Designing a nanobody against phosphoenolpyruvate–glycerone phosphotransferase

How does a protein grip a surface crowded with charge? The site on this phosphoenolpyruvate–glycerone phosphotransferase from Bacillota spans helices, a short strand and an acidic loop, with a few basic and nonpolar side chains among many glutamates. Charged groups are comfortable in water, so a binder that covers them must offer suitable partners in return.

Target sequence: MIGLVIVSHSPKIAEGIVELCYEMVDEEIKIIPAGGTKDGRIGTDPIRIKEAIEKVYDEDGVGIIVDIGSSLMNAELAIELLEEKVRKKVIILDTPIVEGSISVAVQAYISNNMEDVLKAAEEARTTKKLQEQP

Starting nanobody (VHH): QVQLQESGGGLVQAGGSLRLSCAASGTISKAYQMGWYRQAPGKEREFVATITSPGITDYADSVKGRFTISRDNAKNTVYLQMNSLKPEDTAVYYCAVGRVSLYFTESEVDYWGQGTQVTVSS

Residues are numbered sequentially along each chain, not by an antibody scheme. Nothing here is measured in a lab: the structures and the effect of every edit are computed predictions. Each trial alters the current lead, the best design so far, which at first is the starting nanobody.

1. What happens when L102I moves the branch point of a CDR3 side chain? Computed binding goes down, and the edit is dropped. The binder's L102 rests against the target's R48, A52 and K55, and its backbone hydrogen-bonds to K55. The isoleucine variant cannot be placed reliably, so its contacts are unknown. Branching next to the backbone may suit this helical surface less well, even though the side chain is no larger.

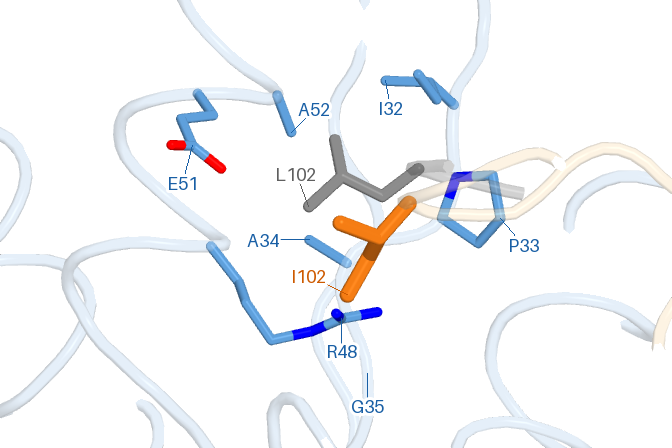
L102I laid onto the earlier design's pose near target R48, E51 and A52, with the old side chain gray, the new one orange and target residues blue. Throughout, dashed lines are the polar contacts of just the one model drawn; only those that persist from model to model count as bonds in the text.

2. How does the nanobody fare with G55P+V100I, in CDR2 and CDR3 respectively? The pair is predicted to boost binding, and this design becomes the current lead. Binder position 55 makes no lasting contact as either glycine or proline. V100 only grazes the target's E15, I31, I32 and P33, whereas I100 packs against P33. Meanwhile the binder's P54 loses its packing on target E28 and I29, and framework N73 loses its packing on E27. The extra carbon may improve a nonpolar contact, or proline may stiffen CDR2, but neither edit can be credited alone.

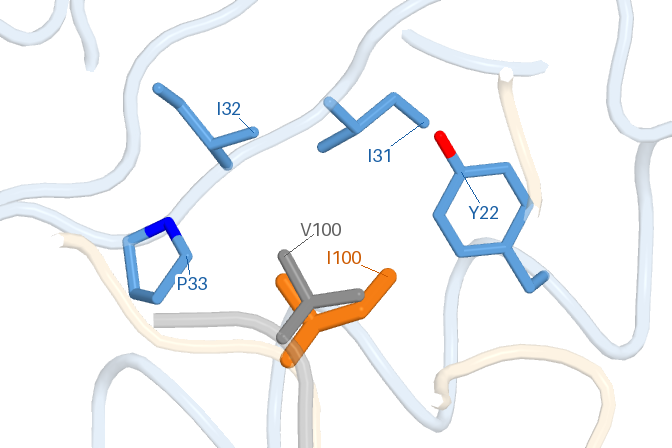
V100I beside target Y22, I31, I32 and P33.

3. What follows from A31G+P54F, which shrinks a CDR1 residue and enlarges one in CDR2? The result is expected to be a much weaker binder, and neither edit is kept. In the current lead, A31 touches the target's E19, and P54 lies against its Y22, E27 and K30. No dependable complex emerges for the variant. Losing the methyl group could cost packing, and the phenyl ring could crowd the loop, but this trial cannot separate the two.

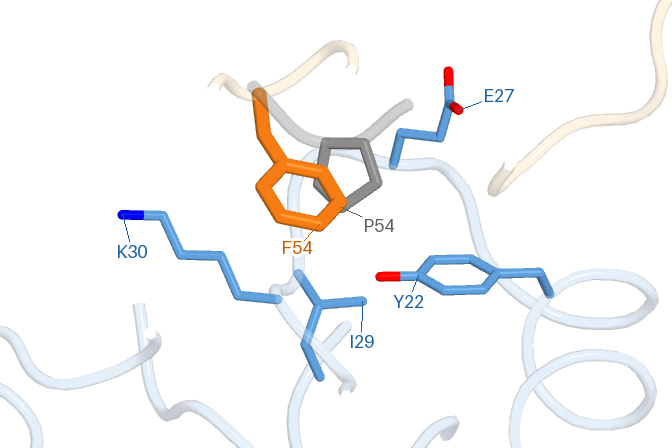
P54F with target Y22, E27, I29 and K30.

4. What does an aromatic ring do in CDR3, with L102F? The modelled interaction gets weaker, so leucine stays. L102 packs on the target's R48, A52 and K55; phenylalanine keeps the first two but trades K55 for E51. Together with trial 1, this suggests that the position depends on shape as well as nonpolar character, with leucine fitting between the long charged side chains better than either substitute.

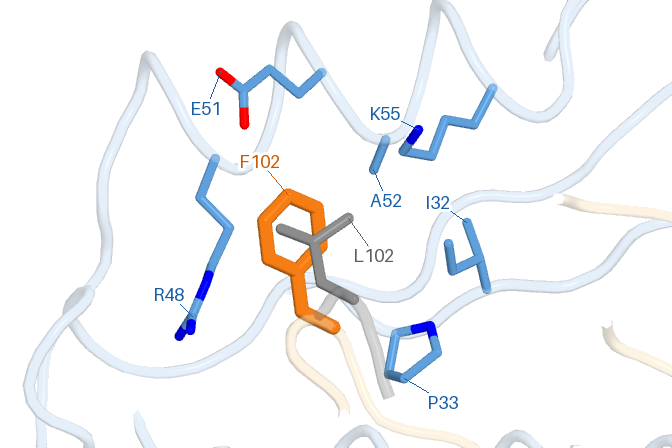
L102F among target R48, E51, A52 and K55.

5. What is the effect of I100R+Y103I, both in CDR3? Computed binding falls sharply, and the current lead stands. Before the edits, I100 packs on the target's P33, while Y103 leans on R48 and hydrogen-bonds to E51. Afterwards the nanobody's position is too uncertain to read. Arginine brings a long charged chain to a largely nonpolar spot, and isoleucine cannot make tyrosine's side-chain hydrogen bond. Either or both could be responsible.

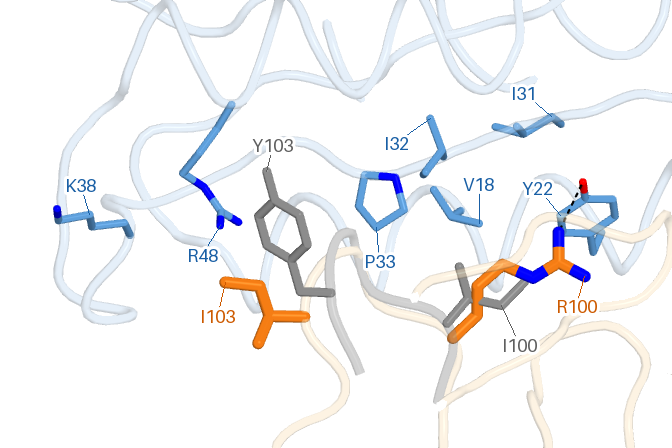
I100R and Y103I with target Y22, I32, P33 and R48.

6. What if S53G removes a side chain from CDR2? This variant is expected to be a stronger binder, and it takes over as the current lead. S53 packs against the target's E27, which glycine only brushes, but the binder's neighbouring P54 regains its contact with E28. Glycine allows backbone angles that other residues disfavor, so it may let CDR2 settle more comfortably against the acidic loop.

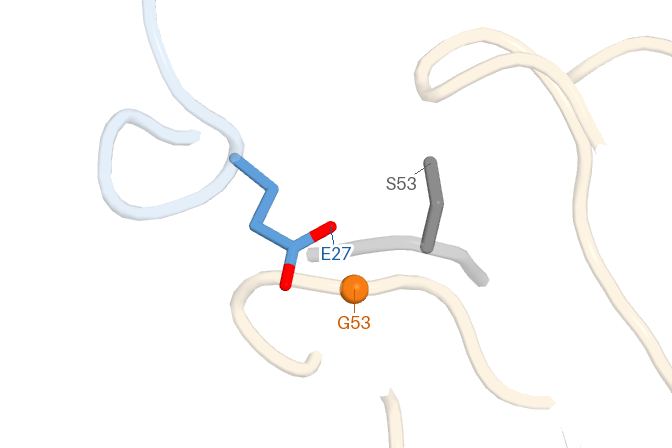
S53G next to target E27.

7. How does I56M, a longer and more flexible side chain in CDR2, compare? It is predicted to diminish binding and is set aside. The binder's I56 packs on two target lysines, K30 and K55, whose carbon chains offer nonpolar surface below their charged tips. Methionine keeps only K30, although the binder's L102 gains a contact with E51. Isoleucine's branched shape probably spans the two lysines better.

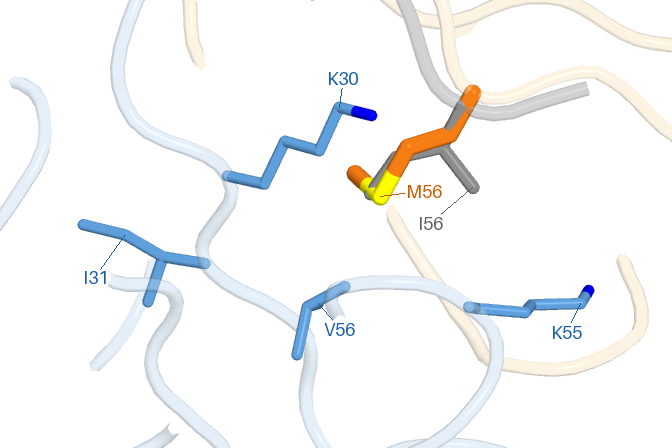
I56M with target K30, I31, K55 and V56.

8. What comes of changing two acidic residues at once, with D58L+E108D in CDR2 and CDR3? The modelled interaction gets far weaker, and both edits are discarded. The binder's D58 forms a salt bridge with the target's K55, while its E108 sits near the like-charged E15. The variant has no trustworthy placement on the target. Leucine cannot form the salt bridge, a plausible source of the loss, and aspartate shortens residue 108 without removing its charge. Their separate effects remain unknown.

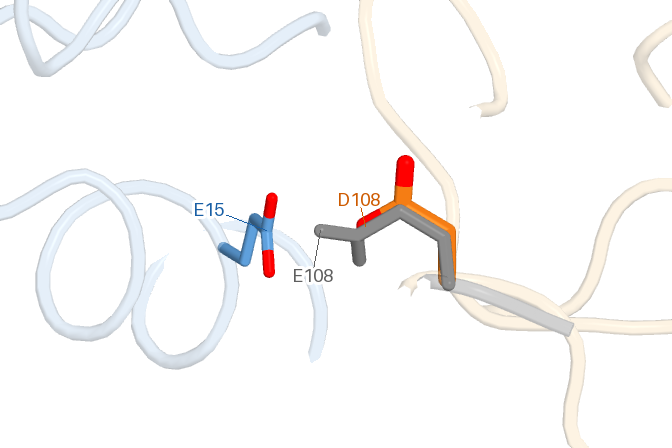
E108D laid onto the earlier design's pose, near target E15.

9. What about D58T alone, which makes that CDR2 residue polar but neutral? Computed binding drops, so D58 remains. Threonine still reaches the target's K55, but with a hydrogen bond in place of the salt bridge, and the backbone of the binder's L102 loses its own hydrogen bond to that lysine. The negative charge seems to matter, perhaps by holding K55 where both CDR2 and CDR3 can engage it.

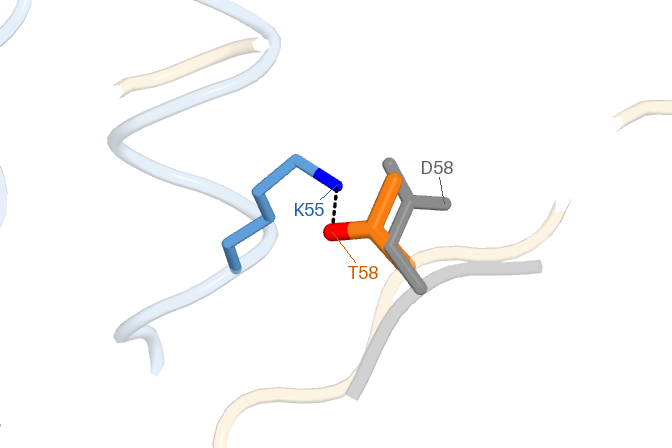
D58T facing target K55.

10. Where does P55D+I56V, at adjacent CDR2 positions, leave the design? It is predicted to diminish binding greatly and is not carried forward. The binder's P55 just skims the target's K30, and aspartate there finds no stable partner. Valine at 56 packs on target K30 and K55, as isoleucine does. These contacts do not explain so large a loss. Added negative charge near the acidic loop, a looser backbone and thinner packing are all possibilities.

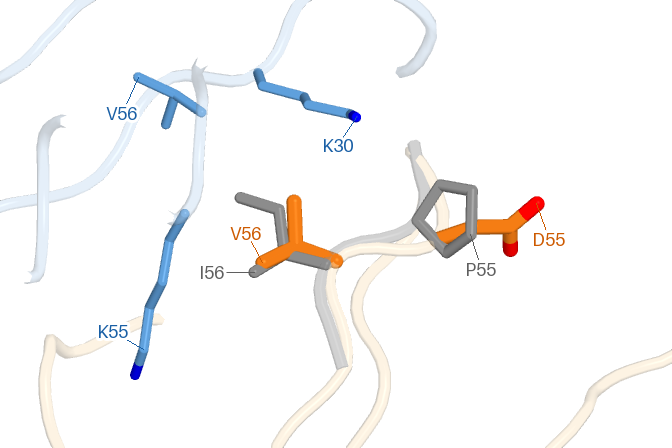
P55D and I56V near target K30, K55 and V56.

11. How does the interface respond to Y103W, a larger aromatic residue in CDR3? The variant is expected to be a weaker binder, and tyrosine is retained. Y103 packs on the target's R48 and hydrogen-bonds to E51. Tryptophan packs on both, but the hydrogen bond is gone. A carboxylate generally prefers a donor to a nonpolar cover, so tyrosine's well-placed hydroxyl is likely worth more than the extra ring surface.

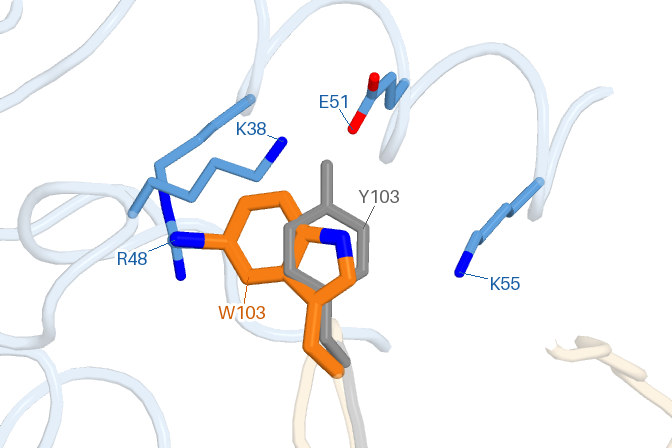
Y103W with target R48, E51 and K55.

12. What does P54F do in CDR2 without an accompanying edit? Computed binding goes down steeply, leaving the current lead unchanged. The binder's P54 now nestles against the target's E27, E28 and K30, and the phenylalanine variant yields no credible arrangement. The ring may simply be too large. This edit could therefore account for the loss in trial 3, although the lead differed then and A31G has not been tested alone.

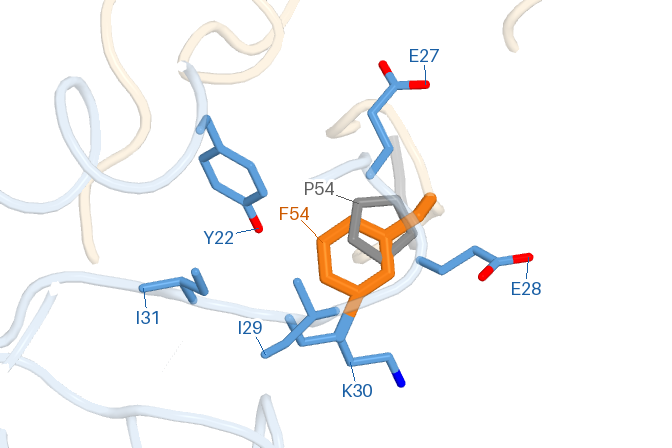
P54F with target E27, E28, I29 and K30.

13. And P54L, which puts an aliphatic side chain at the same position? Again the modelled interaction gets much weaker, and the edit is rejected. Proline's contacts with target E27, E28 and K30 give way to an uncertain placement. The trouble evidently goes beyond aromatic rings: leucine may also project too far, or the loop may need proline's backbone constraint.

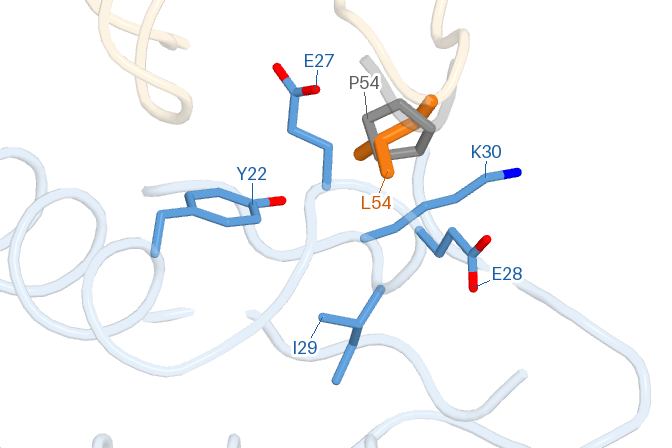
L54 in place of proline, the P54L edit, beside target E27, E28 and K30.

14. What is the result of I100F in CDR3? It is predicted to cut binding severely, so I100 stays. In the current lead this isoleucine makes only light contact with the target's E15, Y22, I31, I32 and P33. With phenylalanine, no convincing complex forms in the model. Light contact need not mean spare room, and a spot that accepts valine and isoleucine may be too shallow for a rigid ring.

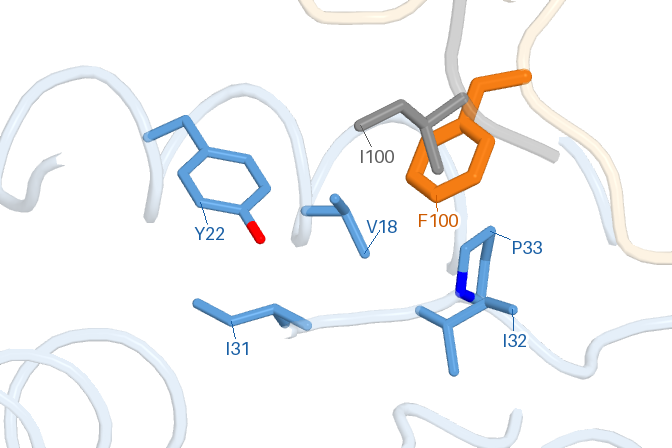
I100F with target V18, Y22, I31, I32 and P33.

15. How does P54Y, an aromatic ring bearing a hydroxyl, behave in CDR2? The design is expected to be a far weaker binder and is not adopted. Where proline packs on the target's E27, E28 and K30, the tyrosine variant cannot be positioned with any assurance. A hydroxyl could in principle bond to those charged residues, but it apparently cannot make up for the ring's bulk or the loss of proline.

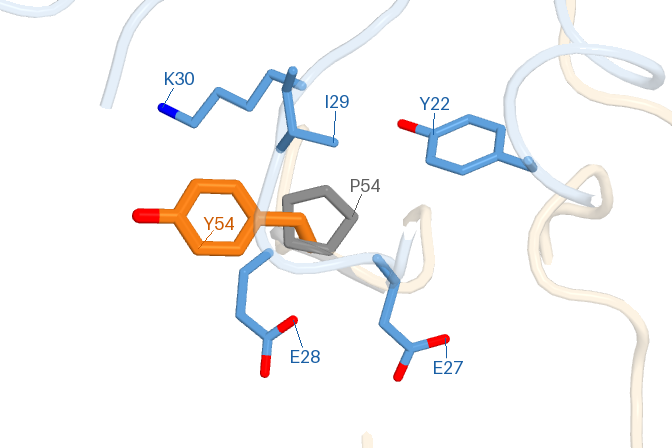
P54Y with target E27, E28, I29 and K30.

16. What happens with P54A, which leaves a methyl group at that CDR2 position? Computed binding goes up, and the variant becomes the current lead. Alanine gives up proline's packing on target E27 and E28, keeps K30, and forms a backbone-to-backbone hydrogen bond with E27. The binder's I56 also gains packing on target I32. Unlike proline, alanine has a backbone NH to donate. So do leucine, phenylalanine and tyrosine, which suggests that their problem is size: only a small residue may let the two backbones approach.

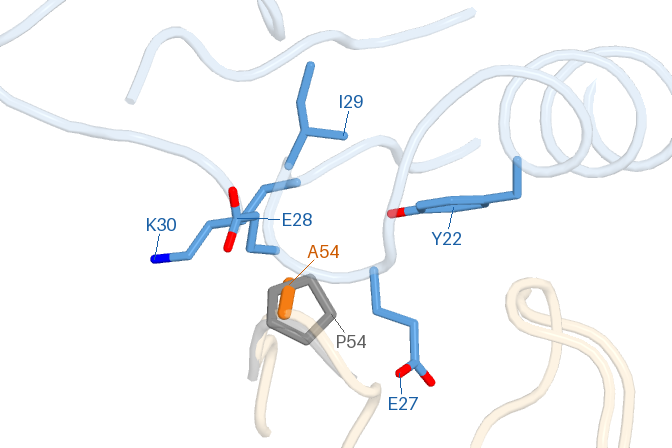
P54A with target Y22, E27, E28 and K30.

The best design overall carries S53G+P54A+G55P+V100I. It is expected to be a much stronger binder than the starting nanobody, though its modelled interface is only moderately certain.

Final nanobody: QVQLQESGGGLVQAGGSLRLSCAASGTISKAYQMGWYRQAPGKEREFVATITGAPITDYADSVKGRFTISRDNAKNTVYLQMNSLKPEDTAVYYCAVGRISLYFTESEVDYWGQGTQVTVSS

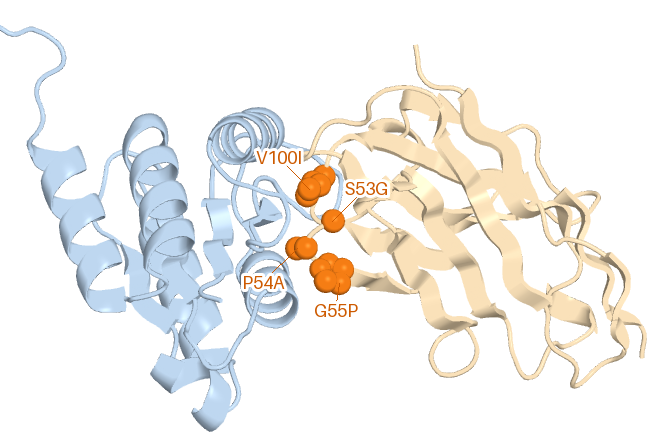
The whole final complex, with the target pale blue, the binder pale orange and the side chains that differ from the start as orange spheres.

What does this target want from a binder? At its acidic loop, the predictions favor small CDR2 residues, G53 and A54, with a backbone hydrogen bond to target E27. The binder's framework R71 and N73 also engage E27, and in CDR1 its K30 forms a salt bridge with target D26 and bonds to the backbone of Y22 and V25, though these three binder residues are never varied.

Around the target's K55, the predictions favor a negative charge at binder position 58, with isoleucine at 56 and leucine at 102 against the lysine's carbon chain. Tyrosine at 103 suits target R48 and E51 by supplying both a ring and a hydrogen bond. Position 100, beside target Y22 and P33, appears to need a compact branched side chain, although I100 and P55 earn their places only as a pair.

The predictions argue against bulk at binder positions 54 and 100, reshaping the nonpolar side chains at 56 and 102, neutralizing D58, and trading the hydrogen bond of Y103 for a larger ring.